Biochemist: The starting design is a nanobody of 113 residues, directed at a DUF3775 domain-containing protein from Pseudomonadaceae.

The target sequence, possibly one domain of that protein, is: MNHIKARIEALRKLVDEIKNAETIFERAALFAGIRGLADNLIDDESLNDFAKEKADNIRYHSAAALGLDFAGDHDAEAHLVWVYGDMDTLESAYD

The starting nanobody is: DVQLQASGGGSVQAGGSLRLSCVASQNISIFYLVGWYRQVPGSQRERVALIINGQIMYAGSVEGRFTISRDNAKNSIYLQMNNLKPEDSAVYYCRAVRQDDYWGQGTQVTVSS

Modelled complex:
């Protein structure tokens, strides 16, 4: 769907900025955008469960990658890697 | 399972150079992150140089002095360390991440005044 693909593309653009966000204000603002787009995708009834899972993972791992939430036994760089993996997978599902 | 074998550490005088190598048991091109970290006893492991999603990142303290590279044909990741300082003394660990997070065993770098 054109609207879903456009939202996935917008999410990718925000994900690509994670490495550039340095201050706490930059990280919080970026995460608010990521969370907003991911939540919008998760709430879309036309999205299949697999794609919703990837959007949910992107939301979770982005918060940890930005140092804004609990990272568990892994560091911010591991979570960023997993954002990239989930983003690639989500894009492939709607390419 | 992926195994990473780090080597190339040693003792050098300040201003000297060393080249660290890390050989992977699998093709390193499959990893979203490859790179080098270091740890001084009593401190947390810190980032030195990473190749992550095709982009190179350096810690500010090493930028201009250290160069990370990789050779996919040799399944190897390298860290060229020039103009070494005593504060660069640490155990250096290589890392590779895709779905799982793999670490090498470490190689000691000691820089004397």
């Amino acid at each position: 769907m054109n609207h879903i693909k456009a939202r996935i593309e917008a999410l990718r653009k925000l994900v690509d900025e994670i490495k550039n966000a340095e201050t706490i204000f930059e990280r919080a603002a970026l995460f608010a955008g990521i969370r907003g787009l991911a939540d919008n995708l998760i709430d879309d009834e036309s999205l299949n469960d697999f794609a919703k899972e990837k959007a949910d993972n992107i939301r979770y791992h982005s918060a940890a990658a930005l140092g804004l939430d609990f990272a568990g036994d892994h560091d911010a760089e591991a979570h960023l890697v997993w954002v990239y993996g989930d983003m690639d997978t989500l894009e492939s599902a709607y390419d | 399972d992926v195994q990473l074998q780090a080597s190339g550490g040693g003792s050098v005088q300040a201003g000297g150079s060393l080249r660290l190598s890390c050989v992977a048991s699998q093709n390193i091109s499959i990893f979203y992150l490859v790179g080098w970290y270091r740890q001084v006893p009593g401190s947390q492991r810190e980032r030195v140089a990473l190749i992550i999603n095709g982009q190179i990142m350096y810690a500010g303290s090493v930028e201009g002095r250290f160069t990370i590279s990789r050779d996919n044909a040799k399944n190897s990741i390298y860290l060229q360390m020039n103009n070494l300082k005593p504060e660069d003394s640490a155990v250096y660990y290589c890392r590779a991440v895709r779905q799982d997070d793999y670490w090498g065993q470490g190689t000691q770098v000691t820089v004397s005044s």

Numbering is sequential along each chain, with no antibody scheme. How does the design sit?

Structural biologist: Every structure and binding effect here is inferred by computation rather than observed. The nanobody lies against a mostly helical surface. Its Tyr32, Leu33, Ile52 and Val97 gather around target Val81. Tyr32 also covers target Tyr84 and Gly85 and hydrogen bonds to Asp88. Binder Leu33 and Leu50 rest against target Glu77, Asn53 against target Tyr84, and Gln55 against target Lys19.

Salt bridges join binder Arg47 to target Glu77 and binder Arg95 to target Asp75, although the binder's own Asp101 is also near Asp75. Binder Arg98 and Gln99 make backbone hydrogen bonds to target Trp82.

Biochemist: Call the best design so far the parent. Does mutating its Ile52 to Lys make a better or a worse binder?

Structural biologist: A much worse one, by prediction. Ile52, in CDR2, lies against target Val81, and the mutant has no reliable docked arrangement. A charged amine is probably a poor replacement for a branched hydrocarbon beside that nonpolar residue.

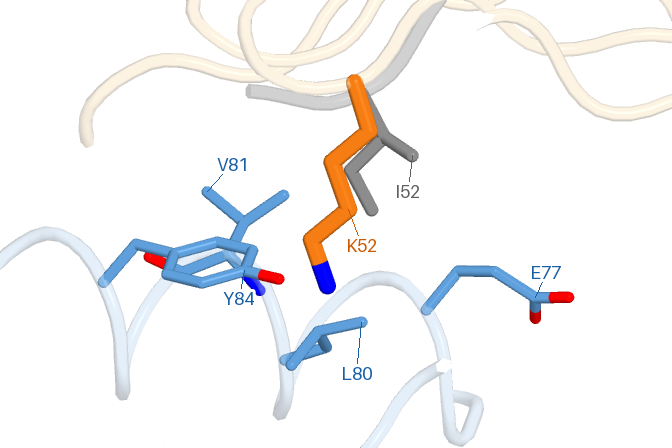
Ile52 to Lys, laid onto the parent's pose near target Glu77, Leu80, Val81 and Tyr84, with the old side chain gray, the new one orange and target residues blue. In every panel, a dashed line is a polar contact in that particular model; the description keeps to bonds found in a majority of the models.

Biochemist: How does the combination of Leu33 to Asn, Arg95 to Lys and Gln99 to Pro compare with the parent?

Structural biologist: It probably underperforms badly, and it cannot be placed with confidence. Asn is more polar than the leucine touching target Glu77 and Val81, Lys may not reproduce arginine's bridge to target Asp75, and Pro constrains the backbone that bonds to target Trp82. Any of these could be responsible.

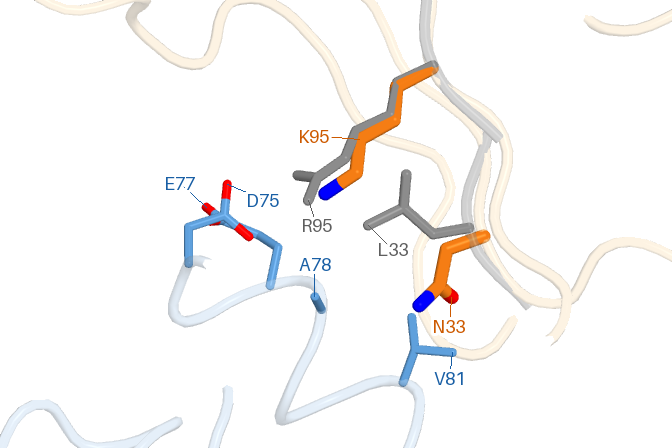
Leu33 to Asn and Arg95 to Lys, overlaid on the parent's pose beside target Asp75, Glu77, Ala78 and Val81.

Biochemist: What's the binding verdict on Val97 to Leu?

Structural biologist: Favorable, with stronger binding predicted. In CDR3, valine touches target Val81, while leucine reaches Ala78 as well. The extra carbon probably lets it cover more of this nonpolar patch. This mutant becomes the parent.

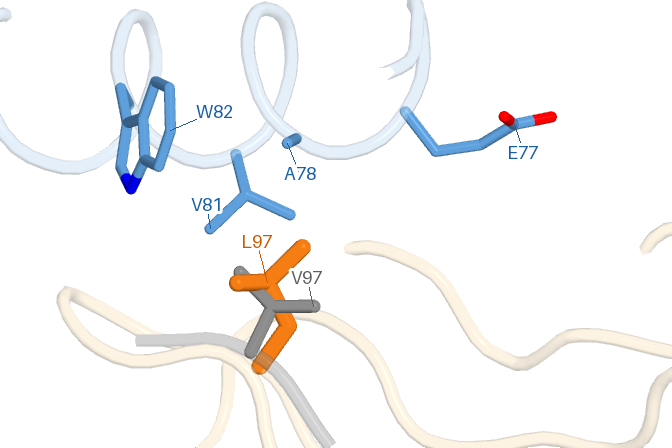
Val97 to Leu, with target Glu77, Ala78, Val81 and Trp82.

Biochemist: Is the mutant with Asn53 to Val, Met57 to Glu and Arg98 to Asn a stronger or weaker binder?

Structural biologist: Stronger, in the prediction. Val53 keeps the contact with target Tyr84, now offering the ring a nonpolar side chain. Met57 only grazes target Lys19, whereas Glu57 forms a salt bridge with it. Asn98 preserves the backbone bond to target Trp82. Elsewhere, binder Arg47 loses its bridge to target Glu77, and binder Gln55 loses a hydrogen bond to Lys19. No single mutation can take the credit, and all three carry forward.

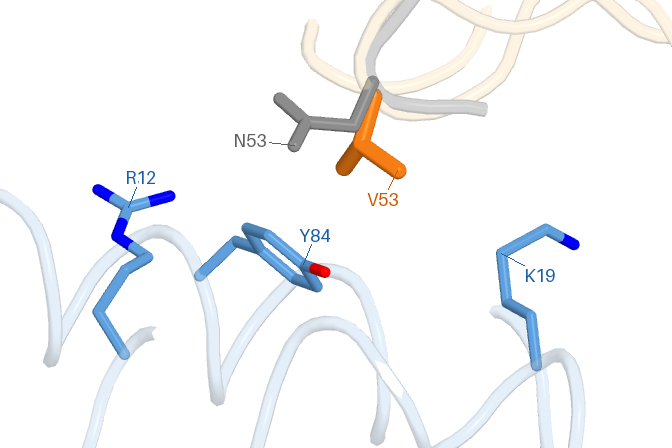
Asn53 to Val, with target Arg12, Lys19 and Tyr84.

Biochemist: I need a binder at least as good as this parent. Does Tyr32 to Arg with Leu97 to Arg clear that bar?

Structural biologist: No, it is predicted to fall far short, with no dependable binding mode. Tyr32, in CDR1, spans target Val81 through Asp88, and Leu97 covers target Ala78 and Val81. Charge may be particularly costly on that nonpolar pair, but this mutant cannot separate the two mutations.

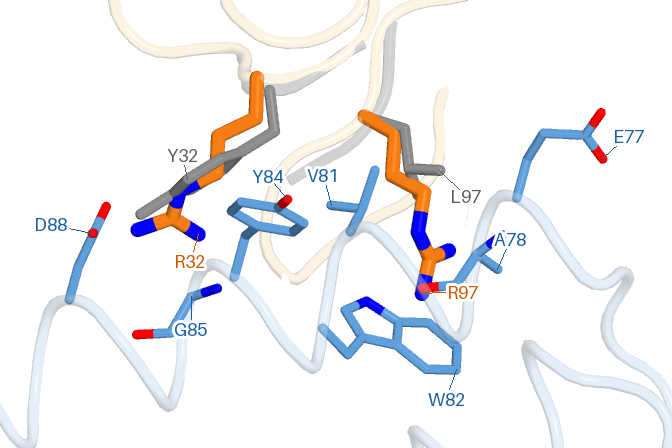
Tyr32 to Arg and Leu97 to Arg, superimposed on the parent's pose near target Ala78, Val81, Tyr84 and Asp88.

Biochemist: Would Tyr32 to Ser make a better or a worse binder?

Structural biologist: A worse one, as modelled. Serine still touches target Val81 but gives up Tyr84, Gly85 and the hydrogen bond to Asp88. It has a hydroxyl, as tyrosine does, but seems too short to deliver it there.

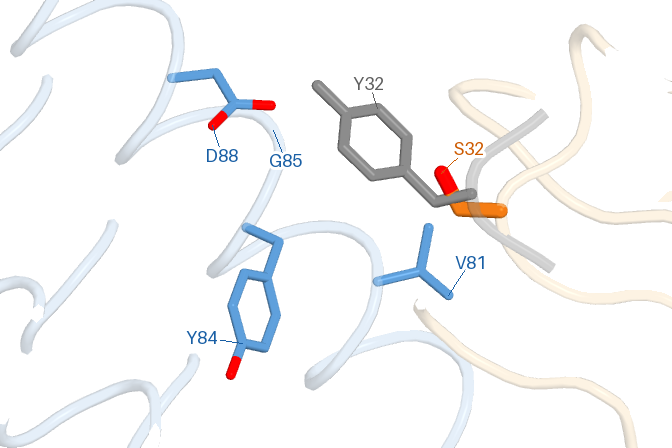
Tyr32 to Ser, with target Val81, Tyr84, Gly85 and Asp88.

Biochemist: Evaluate Leu97 to Lys against the parent.

Structural biologist: It probably does far worse. Leucine's contacts with target Ala78 and Val81 give way to an uncertain placement of the whole binder. This single mutation suggests that the patch tolerates positive charge poorly, which could also account for the double arginine mutant.

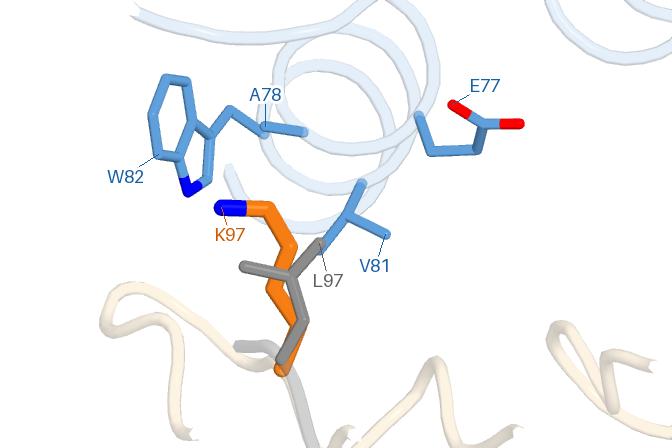
Leu97 to Lys, laid onto the parent's pose beside target Glu77, Ala78, Val81 and Trp82.

Biochemist: And the verdict on Ile52 to Tyr with Arg95 to Lys?

Structural biologist: Unfavorable, with much weaker binding expected and no convincing complex. In this parent, Ile52 rests against target Glu77, where an aromatic ring may be too bulky. Lys95 keeps the charge facing target Asp75 but lacks arginine's forked hydrogen-bonding group. Their separate effects are unresolved.

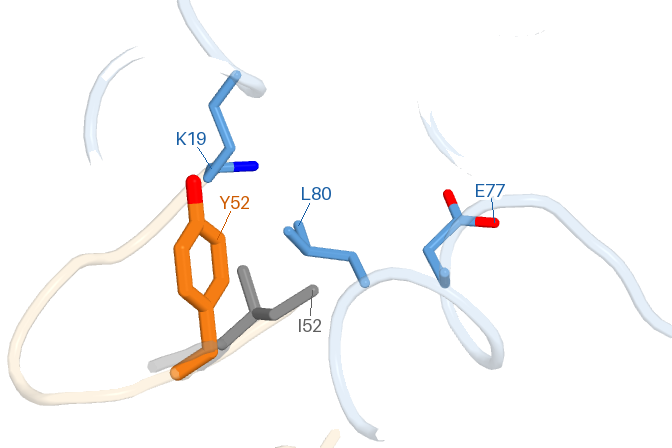
Ile52 to Tyr, overlaid on the parent's pose near target Lys19, Glu77 and Leu80.

Biochemist: Do Leu33 to Pro, Glu57 to Tyr and Leu97 to Ile together give stronger or weaker binding?

Structural biologist: Much weaker, by prediction, and the docking is unreliable. Proline could distort CDR1 where Leu33 meets target Glu77 and Val81. Tyrosine cannot form Glu57's salt bridge to target Lys19. Isoleucine branches nearer the backbone than leucine and may fit target Ala78 and Val81 differently. The blame cannot be divided.

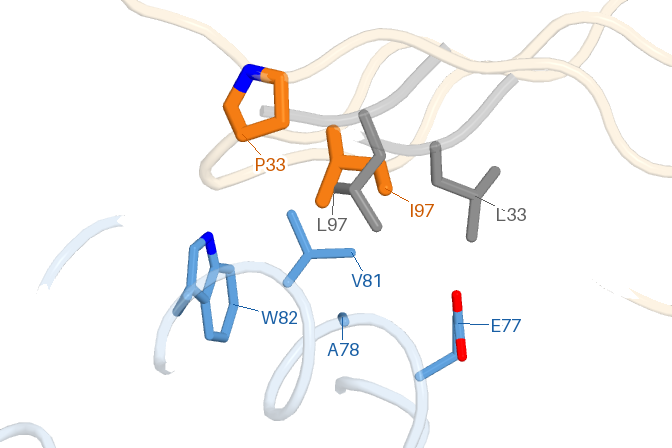
Leu97 to Ile and Leu33 to Pro, with target Glu77, Ala78, Val81 and Trp82.

Biochemist: Does a mutant with Ile52 to Met, Val53 to Leu and Leu97 to Asn at least match the parent?

Structural biologist: No, the prediction puts it far below, without a settled orientation. The first two mutations remain hydrophobic but change shape against target Glu77 and Tyr84. Asn97 brings a polar amide to target Ala78 and Val81, which makes it a plausible suspect, though it is not isolated.

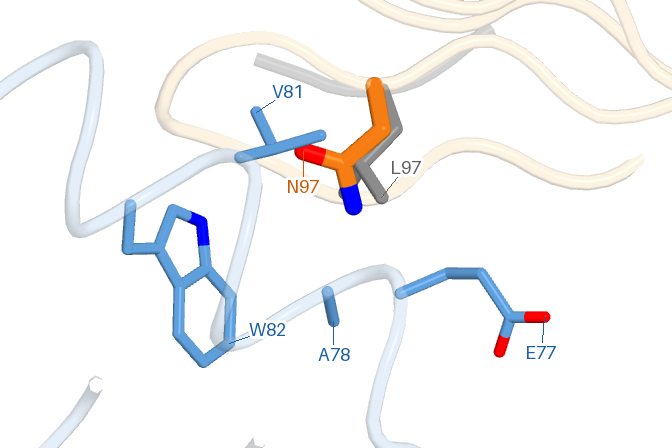
Leu97 to Asn, with target Glu77, Ala78, Val81 and Trp82.

Biochemist: Is the binder better or worse with Leu50 to Gly and Gln55 to Gly?

Structural biologist: Far worse, as computed, with no trustworthy pose. Leu50 only brushes target Glu77, and Gln55 only brushes target Lys19, so the lost contacts hardly explain it. Two glycines may make CDR2 too flexible.

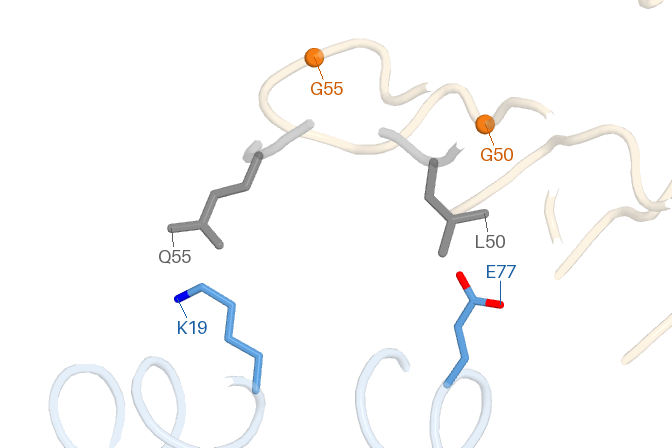
Leu50 to Gly and Gln55 to Gly, with target Lys19 and Glu77.

Biochemist: How does Leu50 to Asp compare with the parent?

Structural biologist: It probably underperforms by a wide margin, and its position on the target is uncertain. It replaces a hydrophobic side chain near target Glu77 with a carboxylate, so like-charge repulsion may contribute.

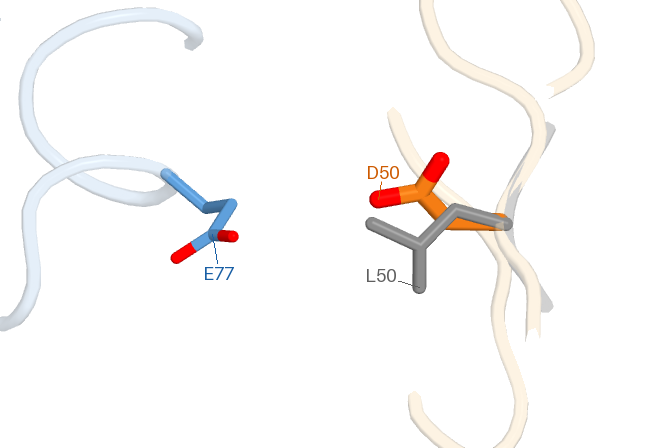
Leu50 to Asp, superimposed on the parent's pose beside target Glu77.

Biochemist: What's the verdict on Leu50 to Gln?

Structural biologist: Unfavorable, with weaker predicted binding, though the drop is smaller than with aspartate. Glutamine grazes target Glu77 just as leucine does, so the contacts don't explain the loss. Perhaps leucine supports neighboring binder side chains, with a polar replacement costing something and a negative one more.

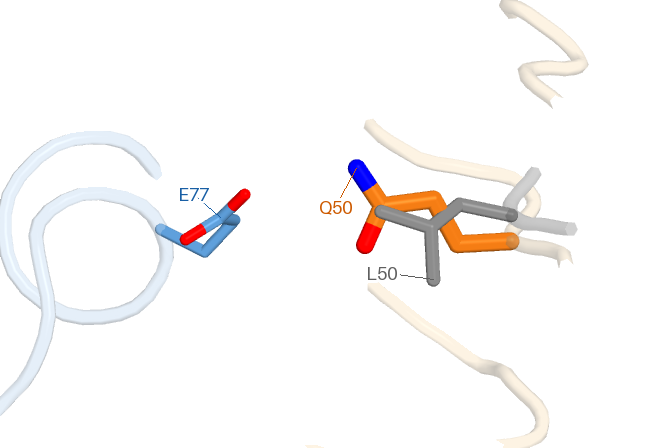
Leu50 to Gln, with target Glu77.

Biochemist: Is Val53 to Pro with Arg95 to Trp stronger or weaker than the parent?

Structural biologist: Much weaker, the prediction says, and no credible complex emerges. Tryptophan is bulky and neutral, so it cannot keep the salt bridge to target Asp75. Proline may also reshape the loop beside target Tyr84. Either could be enough.

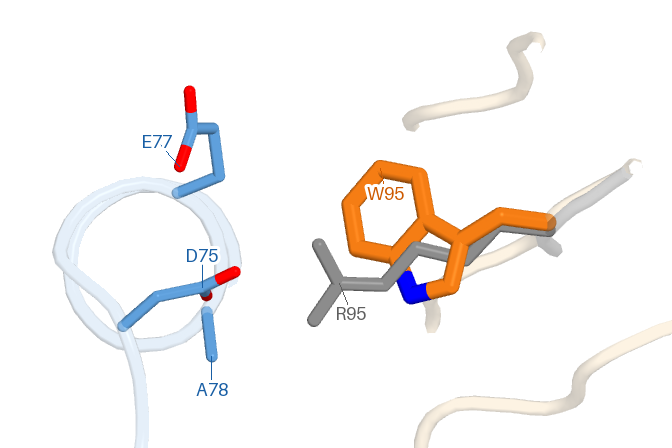
Arg95 to Trp, laid onto the parent's pose near target Asp75, Glu77 and Ala78.

Biochemist: Does Tyr32 to Arg with Gln55 to Asn clear the parent's bar?

Structural biologist: Yes, and it is predicted to surpass it. Arg32 gives up target Gly85 but still lies along Val81 and Tyr84, and a salt bridge to Asp88 replaces tyrosine's hydrogen bond. Asn55 sits more closely against target Lys19 than glutamine does. Either may contribute, and both carry forward. Since arginine is tolerated at 32 here, Arg97 looks the likelier problem in the double arginine mutant.

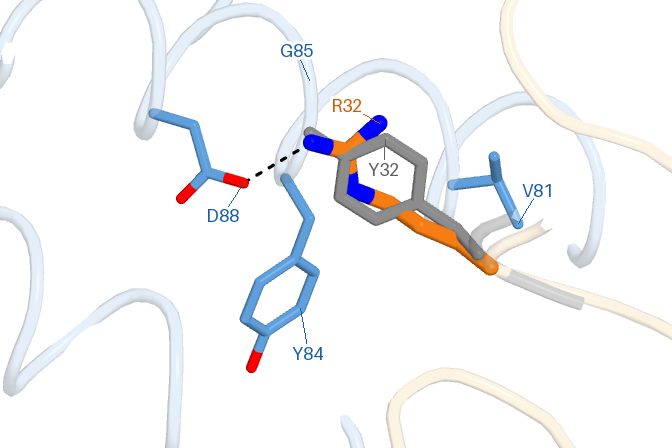
Tyr32 to Arg, with target Val81, Tyr84, Gly85 and Asp88.

Biochemist: From that parent, do Arg32 to His, Leu33 to Ile and Asn55 to Asp make a better or a worse binder?

Structural biologist: A far worse one in the modelling, with no secure placement. Histidine is shorter and mostly neutral, so it is unlikely to keep the bridge to target Asp88. Isoleucine changes the branching against target Glu77 and Val81. Aspartate might seem suited to target Lys19, but any benefit is hidden in this combination.

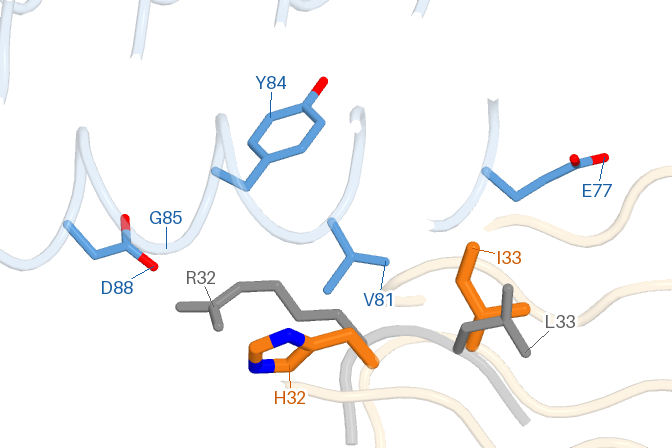
Arg32 to His and Leu33 to Ile, with target Glu77, Val81, Tyr84 and Asp88.

Biochemist: Evaluate Arg32 to Ser, Leu50 to Gln and Leu97 to Tyr together.

Structural biologist: This mutant probably falls far below the parent, and its docking is unresolved. Ser32 likely cannot reach target Asp88, and Gln50 replaces the leucine against target Glu77. Each of those substitutions lowers predicted binding on its own in an earlier parent. Tyr97 may also crowd target Ala78, Val81 and Trp82, which leucine now touches.

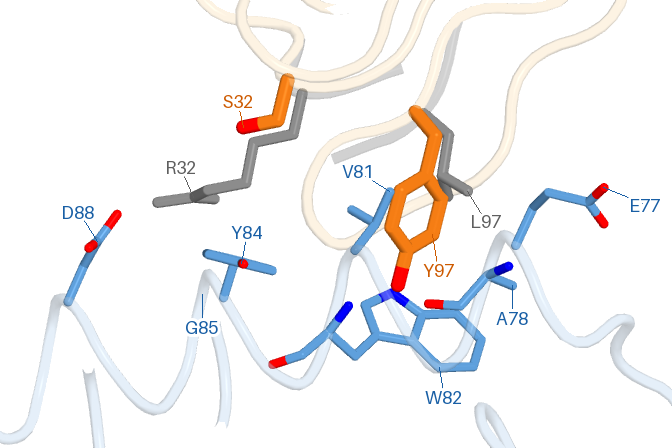
Leu97 to Tyr and Arg32 to Ser, overlaid on the parent's pose near target Ala78, Val81, Trp82, Tyr84 and Asp88.

Biochemist: Which design comes out best overall?

Structural biologist: The one carrying Tyr32 to Arg, Asn53 to Val, Gln55 to Asn, Met57 to Glu, Val97 to Leu and Arg98 to Asn. It is predicted to bind far better than the start, with moderate confidence in its interface.

Its sequence is: DVQLQASGGGSVQAGGSLRLSCVASQNISIFRLVGWYRQVPGSQRERVALIIVGNIEYAGSVEGRFTISRDNAKNSIYLQMNNLKPEDSAVYYCRALNQDDYWGQGTQVTVSS

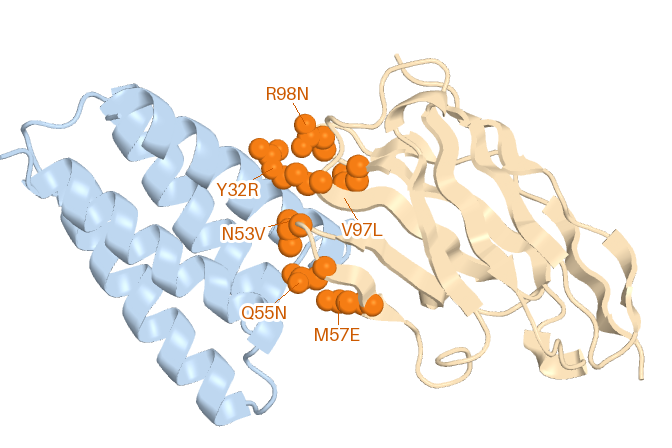
The whole final complex, with the target pale blue, the binder pale orange and side chains that differ from the start as orange spheres.

Biochemist: So what does this target want from a binder?

Structural biologist: The predictions favor a hydrophobic center around target Val81, made by binder Leu33, Ile52 and Leu97. The clearest preference is leucine at 97, which also reaches target Ala78 and Trp82. Binder Val53 meets target Tyr84, and leucine is preferred at 50, beside target Glu77.

Around that center, they favor a long side chain at 32 that reaches target Asp88, with arginine in the best design, and Arg95 paired with target Asp75, though 95 never changes alone. Binder Asn98 and Gln99 hold target Trp82 through backbone hydrogen bonds. Binder Asn55 lies against target Lys19, while Glu57's bridge to that lysine is absent from the final contacts and so seems less dependable.

They disfavor lysine at 52 or 97, aspartate or glutamine at 50, and serine at 32. Prolines and glycines in the binding loops also fare poorly, though only in combinations.